The target was the phosphocarrier protein HPr.

Target sequence: MKEVKAKVLAPEGLHARPAAVFVKTAQEFECEIEVRFGERSADAKSILSILSLGADHGACLVITADGVDEEQALEALTRVLTESTEGVLDSTREAGGSR

Starting antibody Fv, with VH and VL each numbered sequentially: VH: QVQLQQPGAELVKPGASVKVSCKASGYIPTVPQTYWVKQRPGQGLEWIGRIYSITGGTNYNQKFKGKATLTVDKSSSTAYMQLSSLTSEDSAVYYCAIVWKEIGEREEYWGQGTSVTVSS VL: DIVMTQSQKFMSTSVGDRVSVTCKASQNVRNRVAWYQQKPGQSPKALIYSASNRFSGVPDRFTGSGSGTDFTLTISNVQSEDLAEYFCQQDYSYPATFGAGTKLELK

This is the structural model for those sequences.
């Protein structure tokens, strides 16, 4: 089990498209992934759970992953939260703002 | 019903390369992972590696690093495994499998396998 | 690499019997064990994940148990279609290694 702290840099927060990208990315990993914002927690693989966090721009999240691919999951999800999502939104099927 | 289509057989020469395809058809409600397995008679099942659909990240069994290269083409829902510098040790059946999670459930499907024969 | 040991290569049984296939991991793998069935000329079919959870469509006469290093697949009320080879696999650590298999045969 590993955890990281990450800040939501998307201007719209962890809502709408950024939330969809985050959840879709989380769903590819085998490990269990939990996101905490204050006293609220969410299953990273559930869009409804993530949206219910209410994590606006600048929110500090704690992401916990437990499983065989936990390190890769944390790296990918941190990248989604901290990198530009404009390329992801326009790019058909490319991950993040850089490769 | 999800199905994985693999070519039935590949006959190749020593030293050459072969690229085995694994095309998914049917509805997959979330993002699957693809992994590959080698089976030789009497040697059981060997896990080759895994590839992630979105990030393109891979994990290889060290035994197959340099031998196998995994890729995905998201536009065609097709995964590929390339085997290089083929020897008779590479003659085997190669399976692709996909796995994903739905709400509270795990799904896993296997292709029917590709028989690779390395022969002069 | 984690070694998965199935100490019995063959097991004889009769229709209606209860049989247990065992698998031992070389280190603690928590509950990260899956079981597969393979019939001659066919690809493996997934039966159990996370030690004890059945995949959809798997009959409830198949039961997985164990944690840590010792794992068991139990088939109650064996049917003729259950005569196959059974493999365990761990996915606690890569490579996700398989056991060598146990063939279930009719007496």
């Amino acid at each position: 089990m590993k955890e990281v702290k990450a800040k939501v840099l998307a201007p719209e927060g962890l809502h709408a498209r950024p939330a969809a990208v985050f959840v879709k990315t989380a769903q590819e990993f085998e490990c269990e992934i939990e996101v905490r914002f204050g006293e609220r927690s969410a299953d990273a693989k559930s869009i409804l759970s993530i949206l219910s966090l209410g994590a606006d721009h600048g929110a500090c999240l704690v992401i916990t992953a437990d499983g065989v691919d936990e390190e890769q999951a944390l790296e990918a999800l941190t990248r989604v939260l901290t990198e530009s999502t404009e390329g992801v939104l326009d790019s058909t099927r490319e991950a993040g703002g850089s490769r | 019903q999800v199905q994985l289509q693999q070519p039935g057989a590949e006959l190749v020469k020593p030293g050459a390369s072969v690229k085995v395809s694994c095309k998914a058809s049917g509805y997959i409600p979330t993002v699957p992972q693809t992994y590959w397995v080698k089976q030789r008679p009497g040697q059981g099942l060997e896990w080759i590696g895994r590839i992630y659909s979105i990030t393109g990240g891979t994990n290889y069994n060290q035994k197959f690093k340099g031998k196998a290269t995994l890729t995905v083409d998201k536009s065609s829902s097709t995964a590929y495994m390339q085997l290089s510098s083929l020897t008779s040790e590479d003659s085997a059946v190669y399976y692709c499998a996909i796995v994903w999670k739905e709400i509270g459930e795990r799904e896993e499907y296997w292709g029917q396998g590709t028989s690779v024969t390395v022969s002069s | 690499d984690i070694v998965m040991t199935q100490s019995q290569k063959f097991m004889s049984t009769s229709v209606g019997d209860r049989v247990s296939v065992t698998c031992k991991a070389s280190q603690n793998v928590r509950n990260r064990v899956a079981w597969y069935q393979q019939k001659p000329g066919q690809s493996p079919k997934a039966l159990i994940y996370s030690a004890s959870n059945r995949f959809s469509g798997v009959p409830d006469r198949f039961t997985g148990s164990g944690s840590g290093t010792d794992f068991t697949l139990t088939i109650s009320n064996v049917q003729s279609e259950d005569l196959a080879e059974y493999f365990c696999q761990q996915d606690y650590s890569y490579p996700a290694t398989f056991g060598a298999g146990t063939k279930l045969e009719l007496k």

All structures and outcomes described here were computed predictions, and none was confirmed by experiment.

## Step 1: CDR-H3 and CDR-L3

VH Val99Leu + VH Glu105Gly + VL Tyr92Ser left predicted binding essentially unchanged. VH Leu99 just reached HPr Glu30, VH position 105 had no stable contact before or after, and VL Ser92 grazed HPr Val68 as the tyrosine had. The Fv shifted and VH Val31 settled against HPr Gln27, but the mutated positions remained peripheral. The starting design was retained.

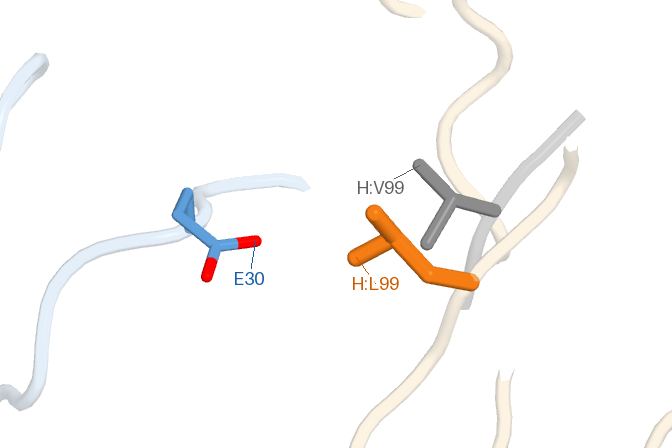
VH Val99Leu beside HPr Glu30, with the old side chain in gray, the new one in orange and the target in blue. Only one of the repeated predictions is pictured each time, with dashes for its possible hydrogen bonds; only those that persist from model to model count as bonds in the text.

## Step 2: CDR-H1, CDR-H3 and CDR-L1

The variant VH Val31Ile + VH Lys101Ile + VL Arg32Tyr was predicted to bind worse and was set aside. VH Val31 had rested on HPr Lys24 and Glu28, while VH Lys101 and VL Arg32 had formed salt bridges with HPr Glu32 and Glu30, respectively. The variant could not be placed reliably on the target, and no single mutation could be blamed.

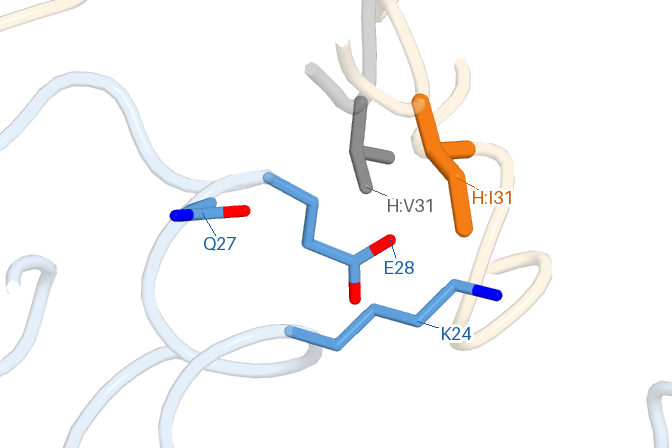
VH Val31Ile superimposed on the earlier pose, with HPr Lys24, Gln27 and Glu28.

## Step 3: VH position 59

VH Asn59Arg was expected to reduce affinity and was not kept. The CDR-H2 asparagine had hydrogen-bonded to Gln72 on an HPr helix. A long, charged arginine may have fitted poorly where a short amide sufficed, although the new complex was too uncertain to show this.

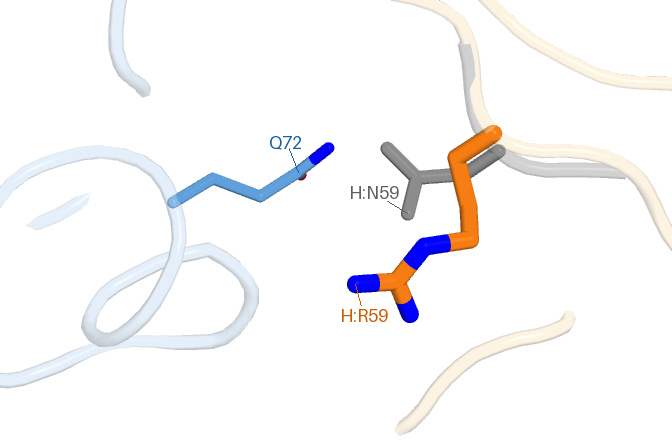
VH Asn59Arg overlaid on the earlier pose, next to HPr Gln72.

## Step 4: CDR-L3

With VL Tyr92Asn + VL Tyr94Ala, predicted binding was about the same. VL Asn92 made a main-chain hydrogen bond to HPr Val68, and VL Ala94 still lay against that valine despite losing the aromatic ring. The Fv moved and gained contacts, including a salt bridge from VL Arg30 to HPr Glu32. These additions brought no clear net benefit, and the starting design remained the best design so far.

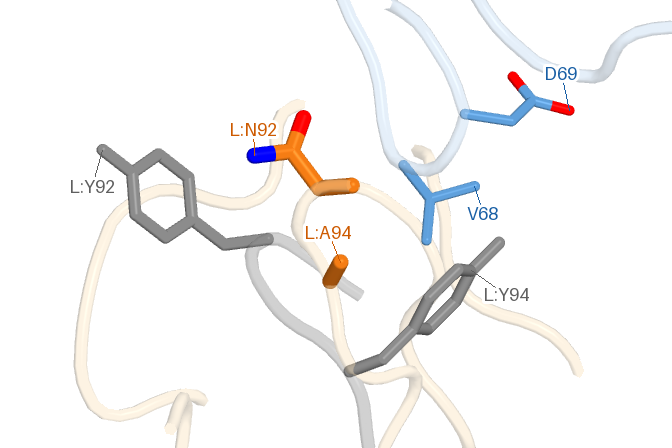
VL Tyr92Asn + VL Tyr94Ala with HPr Val68 and Asp69.

## Step 5: VH position 54 and VL position 91

VH Ile54Asn + VL Asp91Tyr was computed to be unfavorable and was dropped. In CDR-H2, VH Ile54 had lain against HPr Lys24 and Glu28, bonding to the latter through its backbone. VL Asp91 had sat near the like charge of HPr Glu30. Lost nonpolar contact or the bulk of tyrosine might have outweighed any relief of repulsion, but no dependable binding geometry emerged to distinguish these possibilities.

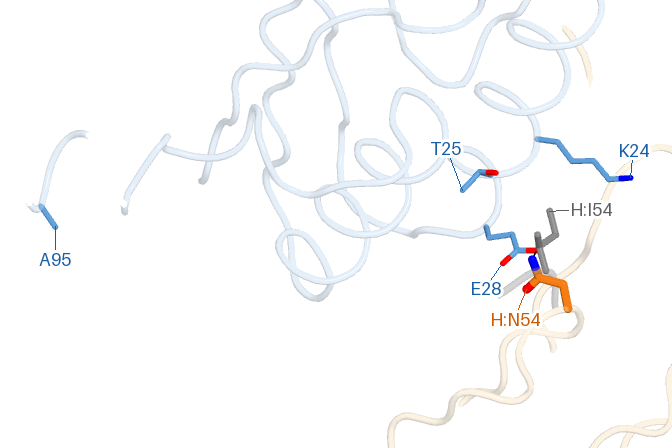
VH Ile54Asn with HPr Lys24, Thr25, Glu28 and Ala95.

## Step 6: VH position 52 and VL position 94

The pair VH Tyr52Trp + VL Tyr94Ile was predicted to bind far more weakly and was discarded. VH Tyr52 had fitted against HPr Glu28, Phe29 and Asp69 and hydrogen-bonded to the aspartate, while VL Tyr94 had covered HPr Val68. Tryptophan, being larger and lacking the hydroxyl, may have disrupted the first site. The paired mutation and an unreliable modelled complex left that unproven.

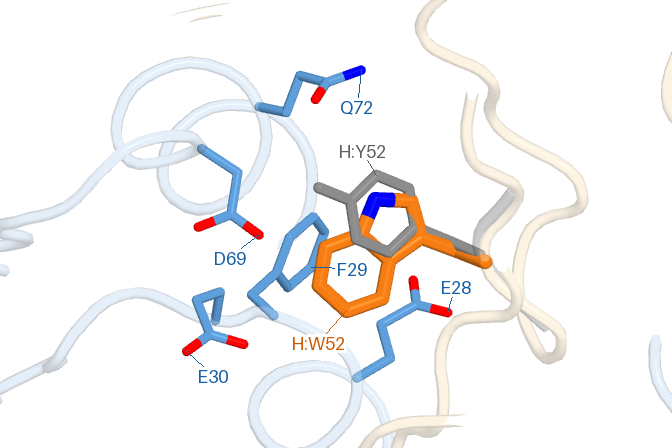
VH Tyr52Trp placed on the earlier pose, among HPr Glu28, Phe29, Glu30, Asp69 and Gln72.

## Step 7: VH position 101

On its own, VH Lys101Ile was predicted to bind better. The CDR-H3 lysine had formed a salt bridge with HPr Glu32 and a hydrogen bond to the Glu30 backbone, but it had also stood close to the positive HPr Lys45. Isoleucine instead nestled against HPr Glu30 and Lys45 and made a main-chain hydrogen bond with Gln27. Elsewhere, VH Thr30 bonded to the backbone of HPr Lys24, and VH Ile103 met HPr Asp43.

Replacing repulsion with nonpolar contact was apparently worth more than the salt bridge. The result also suggested that the loss in step 2 involved the accompanying mutations. This variant became the best design so far.

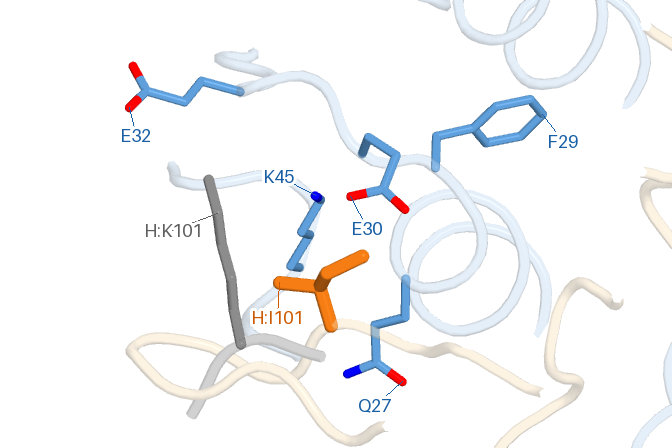
VH Lys101Ile with HPr Gln27, Phe29, Glu30, Glu32 and Lys45.

## Step 8: CDR-H1

After VH Val31Ile + VH Pro32Lys, predicted binding was greatly reduced, and neither mutation was kept. Both original residues had only brushed HPr, around Glu28, so their contacts did not explain the size of the loss. Removing proline may have altered the loop's shape, but the variant had no trustworthy placement on the target.

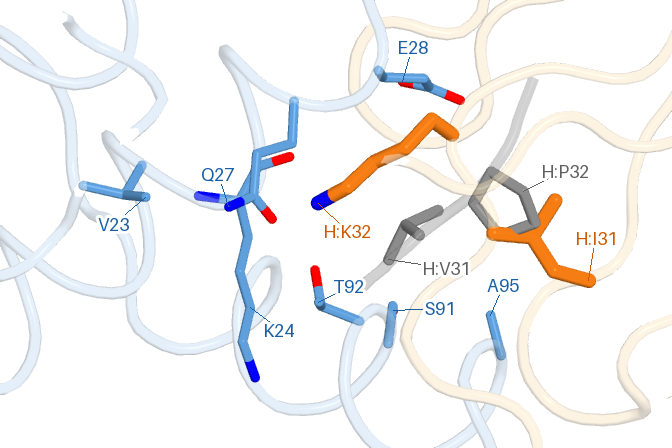
VH Val31Ile + VH Pro32Lys superimposed on the earlier pose, near HPr Lys24, Gln27, Glu28, Ser91 and Thr92.

## Step 9: CDR-H2 and CDR-H3

VH Thr55Ala + VH Gly57Met + VH Glu102Arg was expected to enhance affinity greatly. VH Thr55 had only skimmed HPr Ala76 and Arg79, whereas alanine sat against HPr Phe29 and bonded through its backbone to Glu28. Where VH Gly57 had made no lasting contact, methionine stretched across Gln72, Glu75 and Ala76 of an HPr helix. VH Glu102 had grazed HPr Gln27, and the arginine found no stable partner.

As the Fv shifted, VH Ile54 met HPr Lys24 and the VH Thr58 backbone bonded to HPr Gln72, while some CDR-H1 contacts were lost. A closer fit of CDR-H2 was the likely explanation, though this step did not separate the mutations. All three were carried forward.

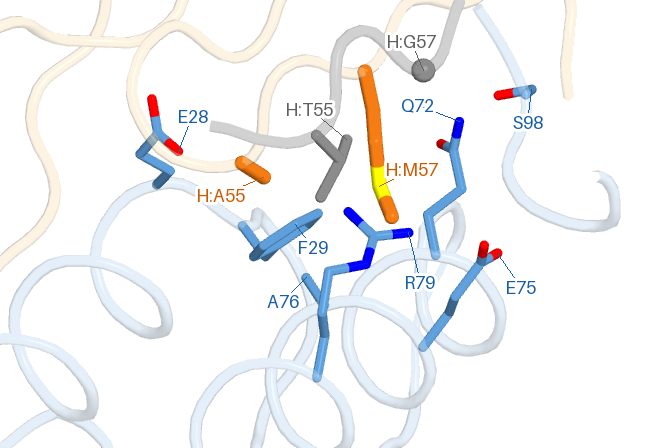
VH Thr55Ala + VH Gly57Met with HPr Glu28, Phe29, Gln72, Glu75, Ala76 and Arg79.

## Step 10: VH positions 50 and 55, VL position 32

The combination VH Arg50Glu + VH Ala55Ser + VL Arg32Leu was computed to be strongly unfavorable and was rejected. VH Arg50 had bordered HPr Glu30 and Asp69, VH Ala55 had touched HPr Phe29, and VL Arg32 had bonded to the backbone of HPr Asp66. The new contacts could not be established. Removing positive charges and adding a negative one plausibly made the Fv a poorer match for this acidic surface.

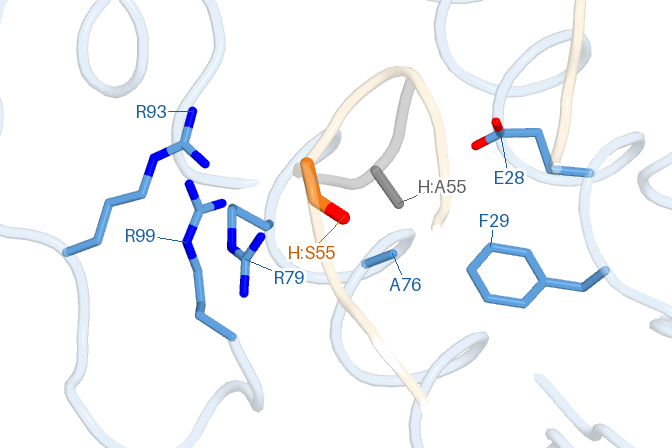
VH Ala55Ser overlaid on the earlier pose, near HPr Glu28, Phe29, Ala76 and Arg79.

## Step 11: VH positions 55 and 57, VL position 30

VH Ala55Thr + VH Met57Ser + VL Arg30Lys was predicted to bind much worse. VH Thr55 leaned on HPr Ala76 in place of Glu28 and Phe29, and VH Ser57 scarcely reached HPr Gln72. VL Lys30 kept the charge of arginine but lost its salt bridge to HPr Asp66. The Fv also moved, giving up the bond between VH Thr58 and HPr Gln72. Any of these losses could have contributed, and the step 9 design was retained.

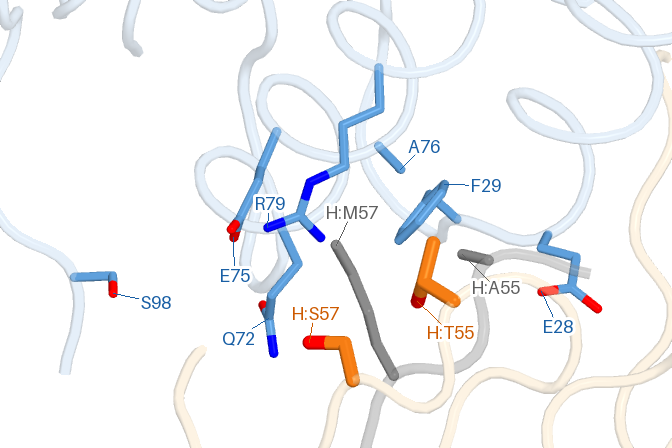
VH Ala55Thr + VH Met57Ser with HPr Glu28, Phe29, Gln72, Glu75 and Ala76.

## Step 12: VH position 103 and CDR-L3

With VH Ile103Arg + VL Asp91Glu + VL Tyr94Ser, predicted binding was sharply reduced. VH Ile103 had lain across HPr Asp43, Lys45 and Ser46, but arginine held no contact there, perhaps repelled by the lysine. VL Ser94 kept only a slight touch on HPr Val68. VL Glu91 gained a main-chain bond to that valine while remaining near the like charge of HPr Glu30.

In the shifted complex, VH Arg50 paired with HPr Asp69, but hydrogen bonds to HPr Glu30 and Gln72 disappeared. The variant was not kept.

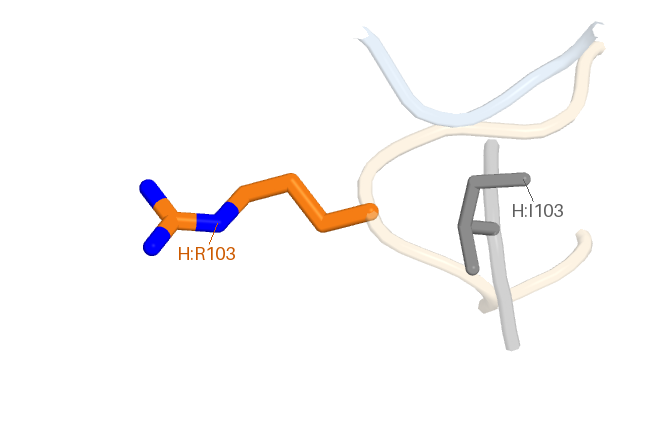
VH Ile103Arg with the earlier binder superimposed on the new pose and no HPr residue near enough to draw.

## Step 13: VH position 55

VH Ala55Tyr was computed to be roughly neutral. Tyrosine gave up the alanine's contacts with HPr Glu28 and Phe29 and lay against Ala76, Arg79 and Val80 instead. VH Thr30 and VH Val31 gained contacts with HPr Gln27 and Glu28, respectively. One set of interactions seemed to compensate for the other, so a small side chain was not essential here. Alanine was retained.

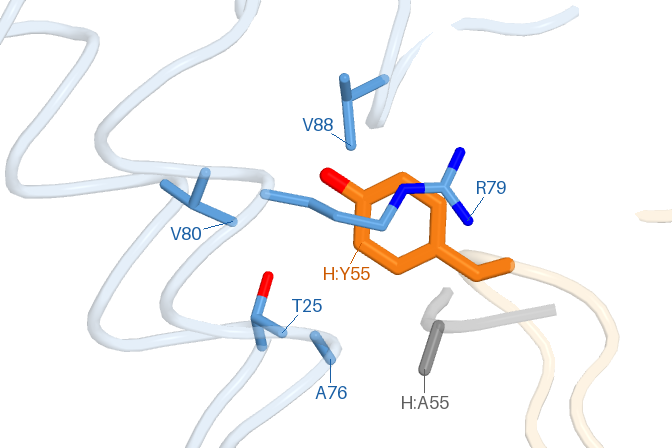
VH Ala55Tyr near HPr Ala76, Arg79 and Val80, with the earlier binder overlaid on the new pose.

## Step 14: Serine at VH position 57

VH Met57Ser alone was predicted to bind far more weakly. The short serine hardly reached HPr Gln72 and left Glu75 and Ala76 uncovered, and VH Ala55 lost its contact with HPr Phe29. This isolated the importance of the methionine, which probably both covered the helix and helped seat the rest of CDR-H2. It stayed in the design.

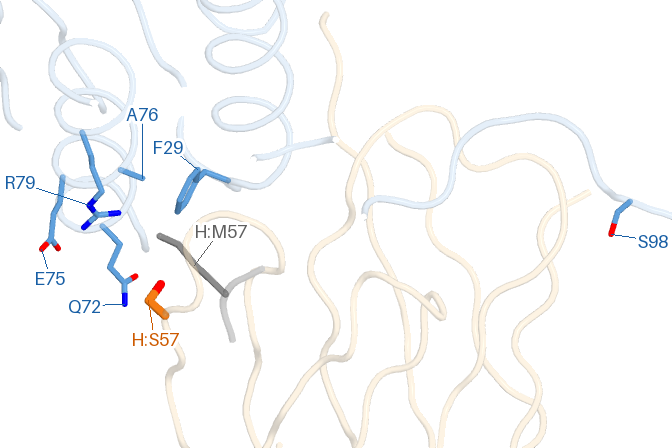
VH Met57Ser with HPr Phe29, Gln72, Glu75 and Ala76.

## Step 15: Glutamine at VH position 57

VH Met57Gln was expected to reduce affinity greatly and was not adopted. Glutamine touched HPr Gln72 and hydrogen-bonded to its backbone, but did not preserve the contacts with Glu75 and Ala76. Since glutamine approaches methionine in length, this and the serine result suggested that the site needed nonpolar character as well as reach.

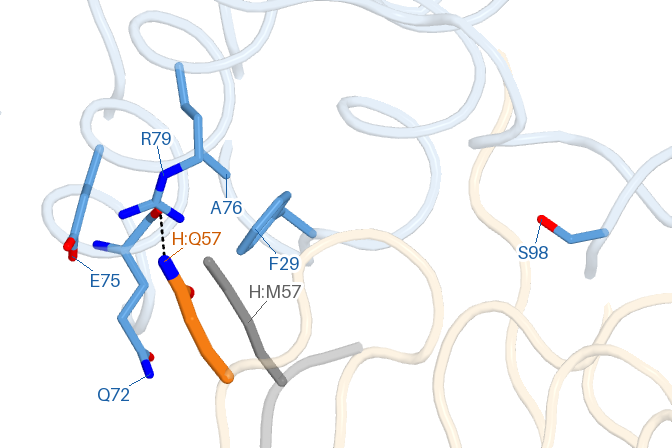
VH Met57Gln beside HPr Phe29, Gln72, Glu75 and Ala76.

## Step 16: CDR-H1 and CDR-H2

The pair VH Pro29Gly + VH Ser53Thr was predicted to bind more tightly. VH Pro29 had made no stable contact, and glycine only brushed HPr Glu94. VH Thr53 kept the serine's backbone hydrogen bond to HPr Glu28. These contacts did not explain the gain, which may have come from a change in either loop's preferred shape. Both mutations entered the best design so far.

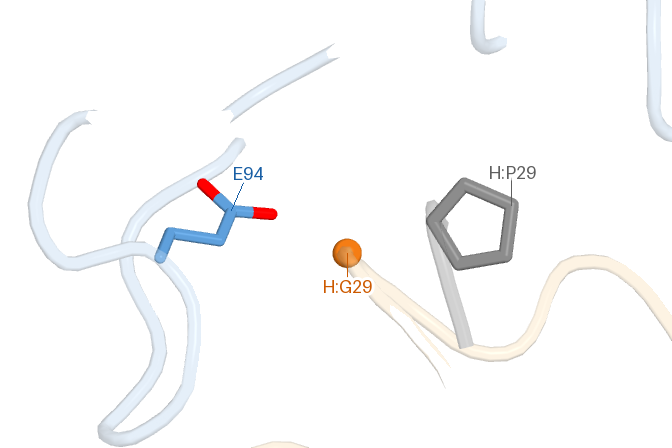
VH Pro29Gly near HPr Glu94, with the earlier binder superimposed on the new pose.

## Step 17: VH position 58

After VH Thr58Arg, predicted binding was effectively unchanged. Both residues bonded to HPr Gln72 through the backbone, which probably explained why the exchange of side chains mattered little. Threonine was kept.

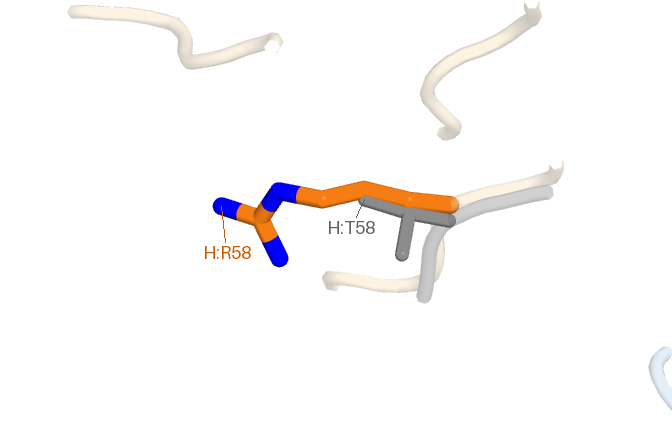
VH Thr58Arg, with no HPr residue close enough to be shown.

## The final design and the preferences of HPr

The best design overall came from step 16 and was predicted to bind far better than the start. It carried Pro29Gly + Ser53Thr + Thr55Ala + Gly57Met + Lys101Ile + Glu102Arg, all in VH.

Final sequence: VH: QVQLQQPGAELVKPGASVKVSCKASGYIGTVPQTYWVKQRPGQGLEWIGRIYTIAGMTNYNQKFKGKATLTVDKSSSTAYMQLSSLTSEDSAVYYCAIVWIRIGEREEYWGQGTSVTVSS VL: DIVMTQSQKFMSTSVGDRVSVTCKASQNVRNRVAWYQQKPGQSPKALIYSASNRFSGVPDRFTGSGSGTDFTLTISNVQSEDLAEYFCQQDYSYPATFGAGTKLELK

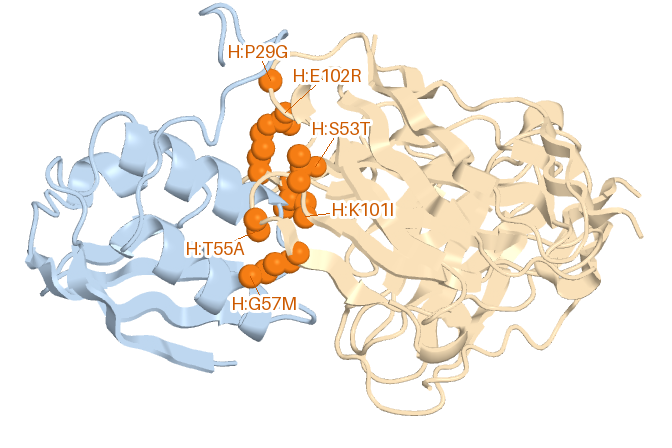
The whole final complex, with HPr in pale blue, the Fv in pale orange and the side chains that differ from the start as orange spheres.

The predictions favored a CDR-H2 seated closely against HPr Glu28, Phe29 and the helix bearing Gln72. The clearest preference was for a long nonpolar side chain, methionine, at VH 57. Around it, VH Tyr52 supplied an aromatic ring and a hydrogen bond, VH Ile54 a nonpolar surface, and VH Asn59 a short amide, while the backbone of VH 53 to 55 held HPr Glu28. VH 55 accepted alanine or tyrosine, and VH 58 threonine or arginine.

In CDR-H3, the favored design placed isoleucines at VH 101 and 103 against HPr Lys45. Arginines met the acidic residues, with VH Arg50 and VH Arg106 at HPr Glu30 and VL Arg30 at HPr Asp66, and VL Tyr94 covered HPr Val68.

Single mutations argued against serine or glutamine at VH 57, arginine at VH 59 and lysine at VH 101. Combined mutations argued, less conclusively, against replacing VH Pro32, Tyr52, Ile54 or Ile103, or removing arginines that faced the acidic surface. New hydrogen bonds and salt bridges did not reliably improve predicted binding, particularly when they came at the cost of nonpolar contact.